Q: The target is the B12 binding domain-containing protein from Microlunatus.

Target sequence: MHVDPAPATYVGTILTAVRSFNQNRVCAALDDADATLGLDTTIDEIVFPALRVVGTFWSSGTLDVAHEHVLSSAMTRWVAARSSVLPAPSRRGTILLAAGPEDLHTLALDCLDLLLVSRGVEVCNLGAQTPVASLLVALRSVHPSAVVVCSHTPTVASPAVRSVRAISDAGVPVYFAGSSFSSQFFRQNSPGVPLDGTLRESADVITSRHTTPPPEPSVLPREHFRQRAAASA

Starting minibinder sequence: NLAELKELLKYLEELIAAIERMMKRAREEAKKLTDGKDIRANRKYQQRLRDIHRLLMAIKRELQKMIRELEQ

The two are predicted to dock like this:
């Protein structure tokens, strides 16, 4: 098991900020981590470890639900703000993202969105609680290169599985993530691909397999040289 | 800045003590379980606690290193 010491410092700072309900300090720590360590490391080694620690202490009663809510709220705000300053997509191919039917948990999905957009990928994010029929409507309009379905609520496993199958039946590559997909039978027999790694690894795999780099520019310097070459011929 | 690091270390030691109590309680509760589903759930919970403990200990080591460097 490997823990990067620099990310651990930021997790500690966030835990102190959560104790005092200081959302601004959570966001400032994430800003500093992003600037120092980069976005991928901040998401995988700071955001999710902090959520896991606070969630575990909340479930045990060591921390209150208010501590979990202030952290997830601050992180949701931070992800949205960070997304708003990314440049327009540069790669060809659109990735469609959705949380499965009846699943309200979108922070992981929004973090994947952020990591894909940071790589220049065009993303269409349907958000929480996307029914199978609505996924198919979006599929037909967006013509995505791949779809990712995230579902973290085990009680909604059957609808989430149906979404994966419906997308695959439509001939589109589909990835799935989250505890709703924990069945060994489903995982061994699924038409989709599990995302079991870090969000960095997932973003890299999706970007490389389902999008292509922008075309190289060919206009200003080459067009100028071409005119001179044609004149001299 | 040193004072903030020492306050963080104190809070972290409180969290480590809490997670260690949770780990002990989970092991004691495991001895009482007879149902296979409950046994598997308890083992998953214990693993989650060990992972959190490992992370908290890594944070503590980094904080102690930083405090030592500032006190030089």
């Amino acid at each position: 098991m490997h823990v990067d010491p620099a990310p651990a410092t930021y997790v500690g700072t966030i835990l102190t900020a959560v104790r005092s309900f200081n959302q601004n300090r959570v966001c400032a720590a994430l800003d500093d981590a992003d600037a120092t360590l980069g976005l991928d490391t901040t998401i995988d080694e700071i955001v999710f470890p902090a959520l896991r620690v606070v969630g575990t202490f909340w479930s045990s009663g060591t921390l209150d639900v208010a501590h979990e809510h202030v952290l997830s709220s601050a992180m949701t705000r931070w992800v949205a703000a960070r997304s708003s300053v990314l440049p327009a997509p540069s790669r060809r191919g659109t990735i469609l993202l959705a949380a499965g039917p009846e699943d309200l948990h979108t922070l992981a999905l929004d973090c994947l969105d952020l990591l894909l957009v940071s790589r220049g990928v065009e993303v269409c994010n349907l958000g929480a609680q996307t029914p199978v029929a609505s996924l198919l409507v979006a599929l037909r309009s967006v013509h995505p290169s791949a779809v990712v379905v995230c579902s973290h609520t085990p009680t909604v496993a059957s609808p989430a599985v149906r979404s994966v199958r419906a997308i695959s039946d439509a001939g589109v590559p589909v990835y799935f993530a989250g505890s709703s997909f924990s069945s060994q039978f489903f995982r061994q027999n699924s038409p989709g691909v599990p995302l079991d790694g870090t969000l960095r690894e997932s973003a890299d795999v999706i970007t490389s397999r389902h999008t292509t780099p922008p075309p190289e520019p060919s206009v200003l310097p080459r067009e100028h040289f071409r005119q001179r070459a044609a004149a001299s011929a | 800045n040193l004072a903030e690091l020492k306050e963080l270390l104190k809070y972290l030691e409180e969290l480590i003590a809490a997670i260690e109590r949770m780990m002990k309680r989970a092991r004691e509760e495991a001895k009482k379980l007879t149902d296979g589903k409950d046994i598997r759930a308890n083992r998953k919970y214990q693993q989650r606690l060990r992972d959190i403990h490992r992370l908290l200990m890594a944070i503590k080591r980094e904080l102690q290193k930083m405090i030592r460097e500032l006190e030089q």

A: Every structure and binding outcome here is a computed prediction, not a measurement.

Q: The binder's Glu7, in helix 1, has no steady contact with the target. Is it true that p.Glu7Asp would impair recognition?

A: Not true; recognition is predicted to improve, and this mutant becomes the incumbent, the design on which the next is built and judged. Asp7 forms a salt bridge with target Arg19. The charge is unchanged, so the shorter side chain probably just places it better.

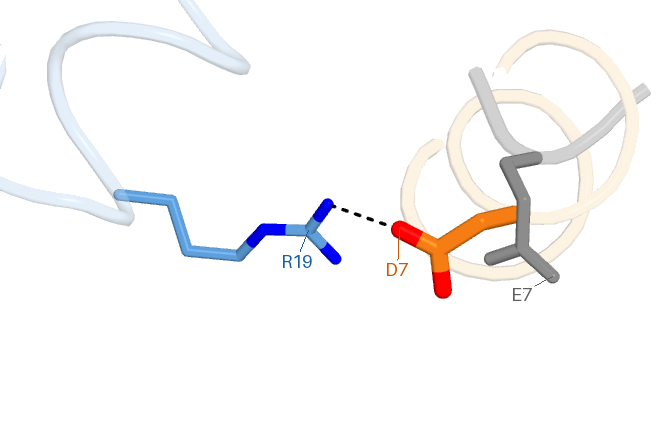
The p.Glu7Asp site with target Arg19, showing the old side chain in gray, the new one in orange and the target in blue. Each close-up shows one of several predicted models, with close polar atoms joined by dashes; the text follows the consensus of the predictions, so the two can differ.

Q: Binder Met22, in helix 1, rests against target Phe57 and Ser60. Would p.Met22Leu bind better or worse than the incumbent?

A: Neither; predicted binding is about the same, so Met22 stays. Leucine keeps the Ser60 contact but loses Phe57, which suggests that reaching the ring from here is dispensable.

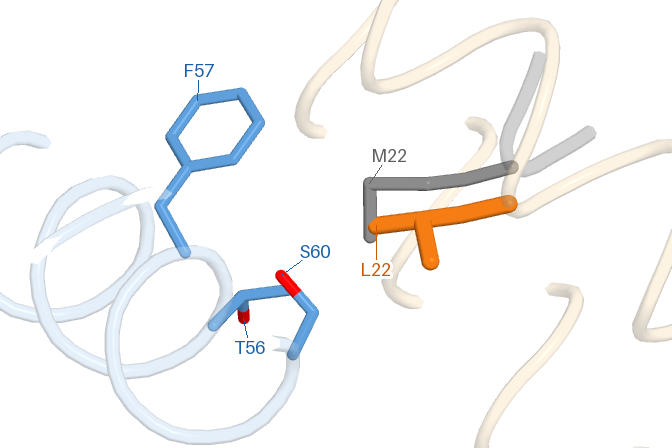
The p.Met22Leu site with target Thr56, Phe57 and Ser60.

Q: Neither Leu12 nor Arg21, in the binder's helix 1, consistently touches the target. Tell me whether p.Leu12Ile + p.Arg21Lys affects binding.

A: It seems to: predicted binding improves, and both substitutions are carried forward. Ile12 grazes target Gly12 and Leu15, while Lys21 finds no steady partner. Isoleucine branches closer to the backbone and may fit that surface better, but such faint contacts explain little, and neither substitution can be credited alone.

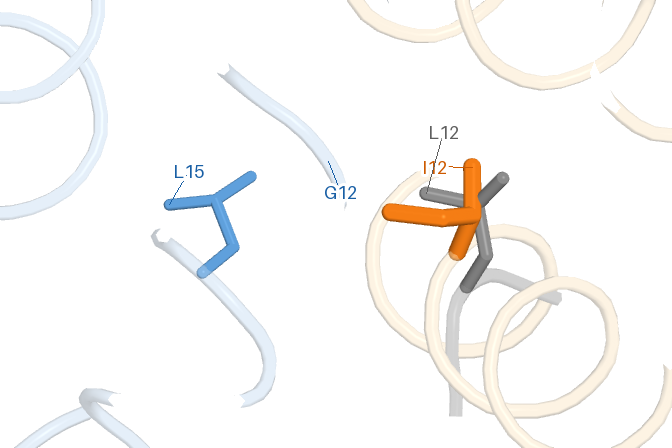
The p.Leu12Ile site with target Gly12 and Leu15.

Q: In the binder's helix 2, Leu56 lies against target Phe57. Quick check on p.Leu56His: gain, loss, or wash?

A: A large predicted loss, so Leu56 stays. The mutant cannot be placed reliably on the target, leaving no new contacts to describe. A polar imidazole is probably a poor replacement for leucine in the hydrophobic packing around that phenyl ring.

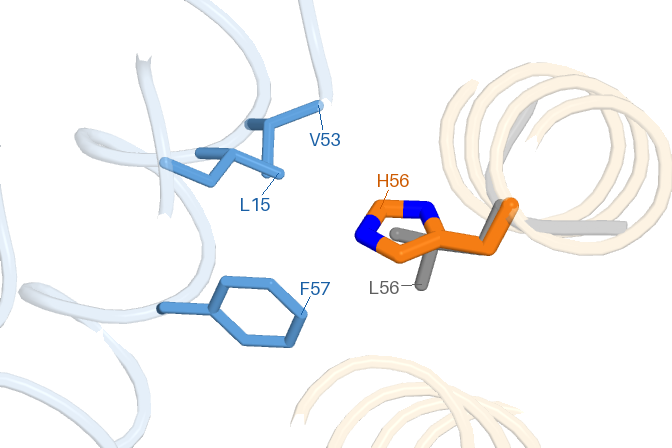
The p.Leu56His site with target Leu15, Val53 and Phe57.

Q: Next door, binder Leu55 only brushes target Ala8, Val11, Pro49 and Val53. Sort p.Leu55Phe into a bin: stronger binder, weaker binder, or no change.

A: A far weaker binder in the prediction, and it is dropped. Phe55 makes fuller contact with target Val11, Pro49 and Val53, so the contacts alone don't explain the loss. The rigid ring may be too bulky to let the rest of the helix sit well.

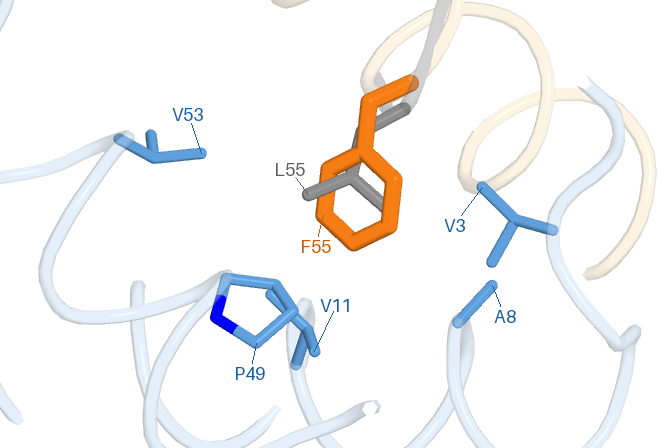
The p.Leu55Phe site with target Val3, Ala8, Val11, Pro49 and Val53.

Q: Back to binder Met22, beside target Phe57 and Ser60. What would you expect from p.Met22Tyr?

A: Expect weaker binding, likely, so the incumbent stands. Tyr22 keeps both contacts and adds hydrogen bonds to target Thr62 and the backbone of Ser60. Those bonds may not repay the cost of accommodating a large ring and stripping water from its hydroxyl, a cost that methionine and leucine avoid.

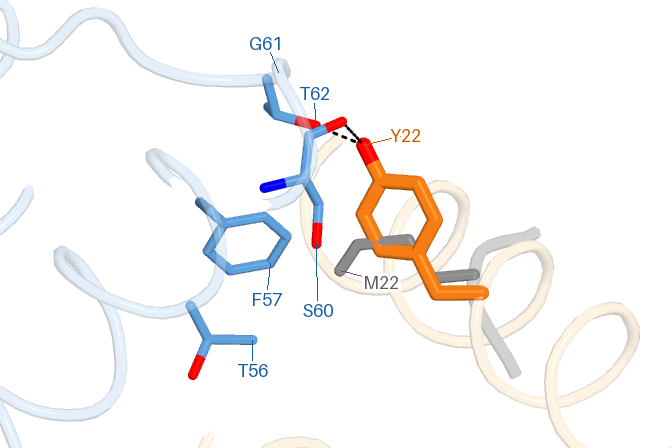
The p.Met22Tyr site with target Thr56, Phe57, Ser60, Gly61 and Thr62.

Q: Binder Leu8, in helix 1, sits against target Gly12. Suppose I say p.Leu8Glu would impair recognition. True?

A: Not true; modelled recognition improves, and Glu8 joins the incumbent. On the target, it hydrogen-bonds to the backbone of Thr13, lies along Thr16 and forms a salt bridge with Arg25. A longer, more flexible side chain seems to suit this fairly polar patch, though this mutant alone can't say which contact matters.

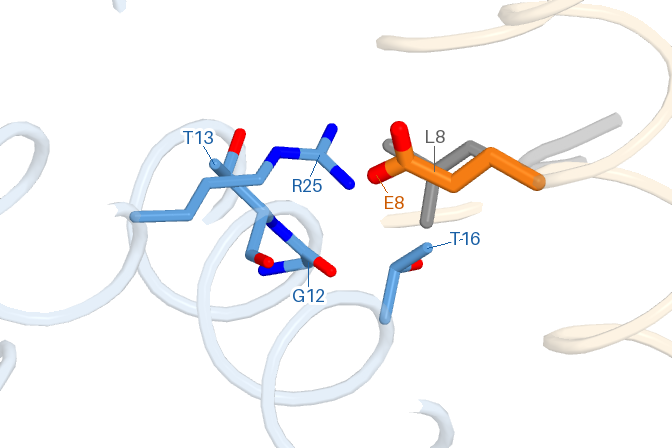
The p.Leu8Glu site with target Gly12, Thr13, Thr16 and Arg25.

Q: Ala3, near the start of the binder's helix 1, has no lasting target contact. Would p.Ala3Glu bind better or worse than the incumbent?

A: Neither; the prediction is about the same, and Ala3 stays. Glu3 also finds no partner, so extra negative charge appears to offer nothing this far from the target.

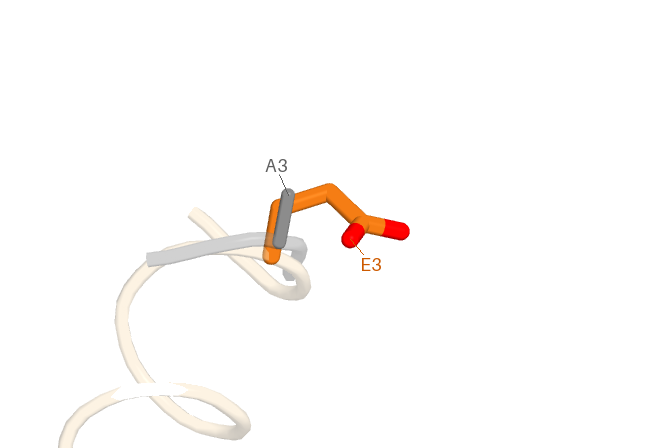
The p.Ala3Glu site, with no target residue near enough to draw.

Q: Binder Ala18, in helix 1, lightly touches target Phe57 and Thr62. Does p.Ala18Tyr affect binding?

A: It doesn't appear to in the prediction, so Ala18 is retained. Tyr18 settles against target Thr62. This position probably lies at the rim of the interface, where a ring has room but adds little.

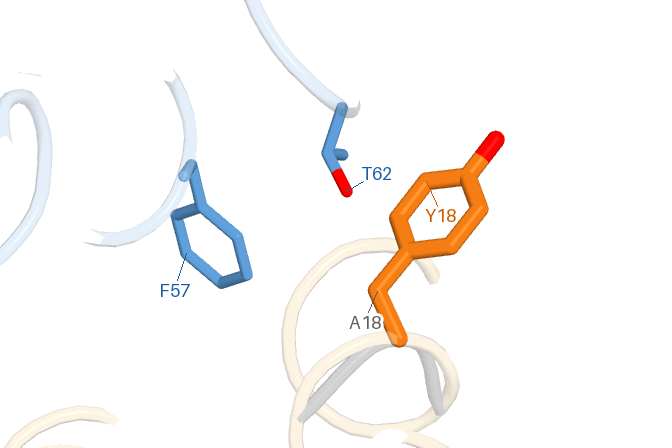
The p.Ala18Tyr site with target Phe57 and Thr62.

Q: In helix 1, binder Ile19 and Met22 both contact target Phe57, and Met22 also meets Ser60. Is p.Ile19Ala + p.Met22Leu a gain, a loss, or a wash?

A: A predicted wash, and the pair is not kept. Ala19 still contacts target Phe57, and Leu22 here reaches both Phe57 and Ser60. Several binder side chains share that ring, which may be why trimming one is tolerated, at least in this combination.

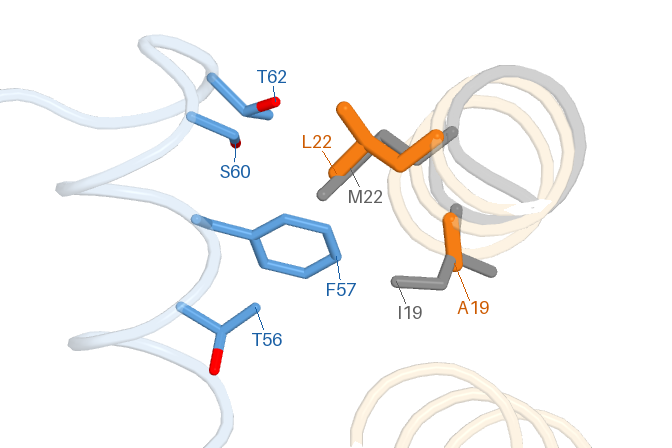
The p.Ile19Ala + p.Met22Leu sites with target Thr56, Phe57, Ser60 and Thr62.

Q: Binder Glu62, in helix 2, leans on Ala6 in a target loop. Where does p.Glu62Leu belong: stronger binder, weaker binder, or no change?

A: No change is predicted, so Glu62 stays. Leu62 only skims target Ala6, Ala8 and Thr9, and probably buries too little surface to profit from being hydrophobic.

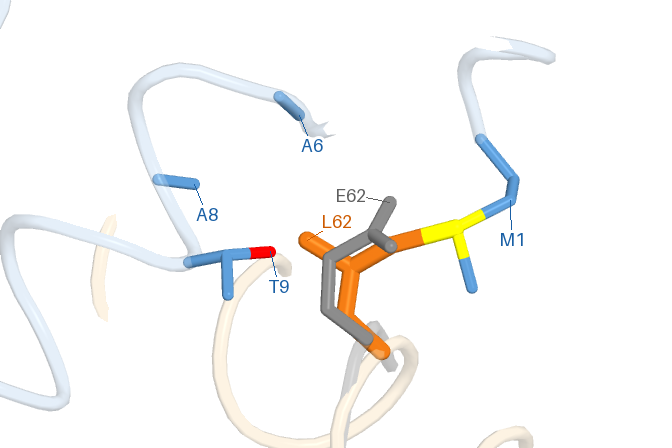
The p.Glu62Leu site with target Met1, Ala6, Ala8 and Thr9.

Q: In the binder's helix 1, Tyr11 lies across target Leu15, Thr16 and Arg19, while Ile19 meets target Phe57. What would you expect from p.Tyr11Ile + p.Ile19Trp?

A: Expect much weaker binding; neither substitution is kept. Ile11 holds target Thr16 and Arg19 but loses Leu15, and Trp19 spreads over target Val53, Thr56 and Phe57.

Other contacts shift too. Target Arg19 trades its salt bridge with binder Asp7 for one with Glu14, and binder Leu15 gains contact with target Leu15. Binder Ile52 loses target Thr56, and binder Leu56 loses target Phe57. Tryptophan may wedge helix 2 away, or the missing tyrosine ring may loosen helix 1, but the two effects can't be separated.

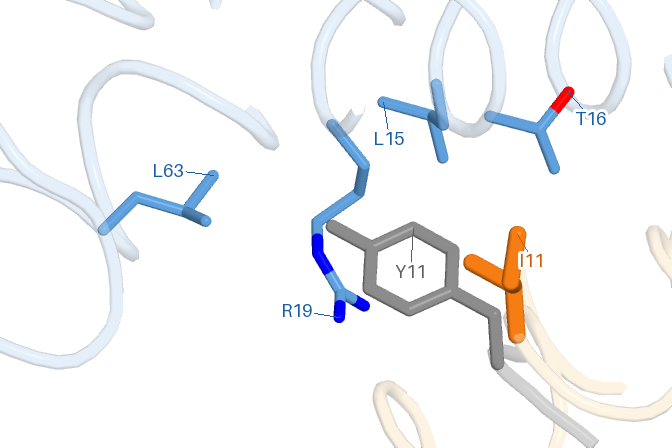
The p.Tyr11Ile site with target Leu15, Thr16, Arg19 and Leu63.

Q: Return to binder Leu56, against target Phe57. Is it true that p.Leu56Lys would impair recognition?

A: True; recognition is predicted to suffer badly, and Leu56 remains. As with histidine, no trustworthy bound arrangement emerges. Lysine would bring a charge into hydrophobic surroundings, and together the two mutants suggest that this position needs a nonpolar side chain.

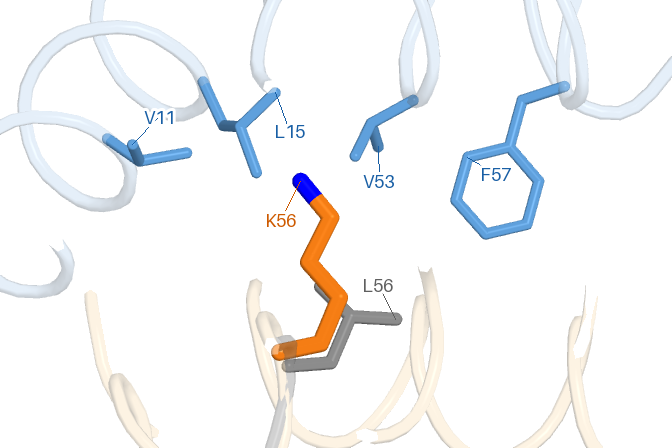
The p.Leu56Lys mutant laid onto the incumbent's pose, with target Val11, Leu15, Val53 and Phe57.

Q: The binder's Asn1, in the terminal loop, and its Arg25, in helix 1, lack steady target contacts. Would p.Asn1Gly + p.Arg25Ala bind better or worse?

A: Neither; computed binding is about the same, and the incumbent stands. Neither new residue engages the target. Elsewhere, binder Glu4 gains a salt bridge with the target's Arg25, to no evident benefit, perhaps because water competes for exposed charges.

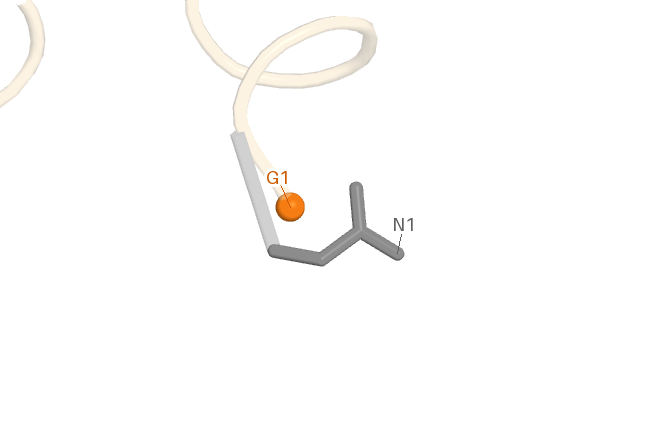
The p.Asn1Gly site, with no target residue near enough to draw.

Q: Binder Glu8 has its hydrogen bond to the backbone of target Thr13, its contact with Thr16 and its salt bridge with Arg25. Tell me whether p.Glu8Met affects binding.

A: It doesn't appear to; predicted binding holds, and Glu8 is kept. Met8 rests on target Thr13 and Thr16 with neither polar bond. Glutamate's advantage over leucine may therefore come from reaching those threonines, or methionine's packing may make up for the lost bonds.

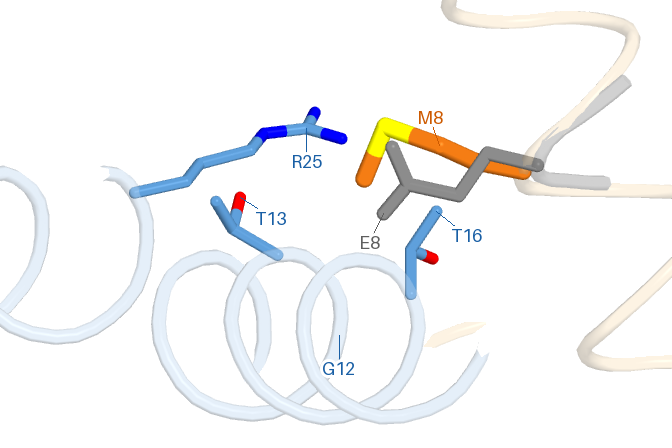
The p.Glu8Met site with target Gly12, Thr13, Thr16 and Arg25.

Q: Take binder Glu62 again, next to target Ala6. Quick check on p.Glu62Ala: gain, loss, or wash?

A: A wash, by prediction, and it is not adopted. Ala62 just reaches target Thr9, and binder Glu8 loses its salt bridge with target Arg25. That fits a minor role for position 62 and again suggests that this bridge is dispensable.

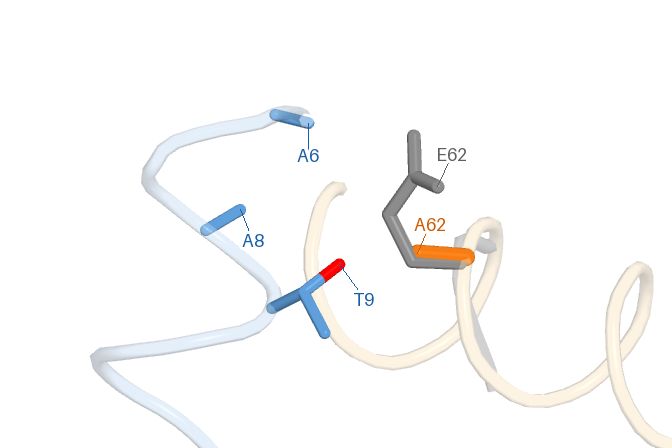
The p.Glu62Ala site with target Ala6, Ala8 and Thr9.

Q: Binder Ala18 grazes target Phe57 and Thr62, and binder Ile52, in helix 2, sits on target Val53 and Thr56. Sort p.Ala18Val + p.Ile52Val: stronger, weaker, or no change?

A: No change in predicted binding, so the incumbent stays. Val18 contacts target Phe57 and Thr62 more fully, Val52 keeps both of isoleucine's partners, and binder Leu55 settles against target Pro49. Both substitutions may be neutral, or small effects may cancel.

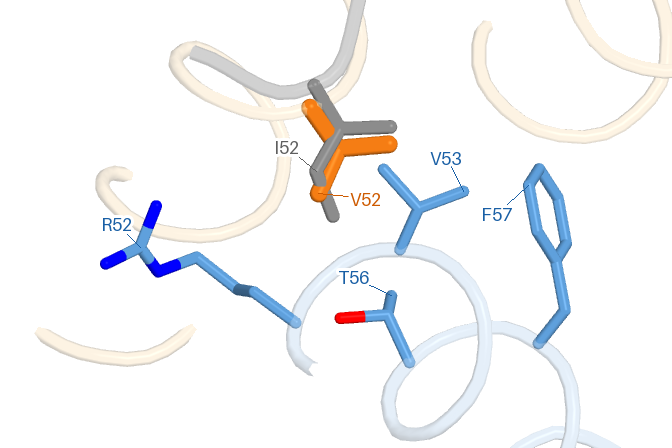
The p.Ile52Val site with target Arg52, Val53, Thr56 and Phe57.

Q: Which design ranks best overall?

A: The one carrying p.Glu7Asp + p.Leu8Glu + p.Leu12Ile + p.Arg21Lys. It is predicted to bind far better than the start, and its interface is modelled with confidence.

Its sequence is: NLAELKDELKYIEELIAAIEKMMKRAREEAKKLTDGKDIRANRKYQQRLRDIHRLLMAIKRELQKMIRELEQ

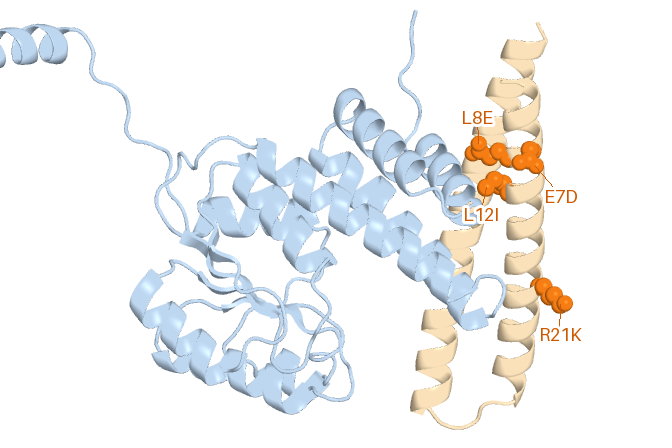
The whole final complex, with the target in pale blue, the binder in pale orange and the side chains that differ from the start as orange spheres.

Q: What does this target want from a binder?

A: The predictions favor an aliphatic face built from both helices. Binder Leu15, Ile19, Met22 and Leu56 gather around target Phe57. Binder Ile52 covers target Val53 and Thr56, with binder Arg48 also on Thr56. Binder Leu55 and Ile59 meet target Ala8, and Ile59 extends to target Val11 and Gly12.

Beside that face, they favor aspartate at binder position 7 to pair with target Arg19, and a long, flexible glutamate or methionine at position 8 to reach target Thr13 and Thr16. They also favor binder Ile12 and Lys21, taken as a pair, and keeping Tyr11 across target Leu15, Thr16 and Arg19. Binder positions 1, 3, 18, 25 and 62 tolerate the substitutions tried but gain nothing from them.

The predictions argue against polar or charged residues at binder position 56, aromatic bulk at 55 or 22, and Ile11 combined with Trp19. Across the hydrophobic face, they favor modestly sized nonpolar side chains, even where a larger one would add contacts.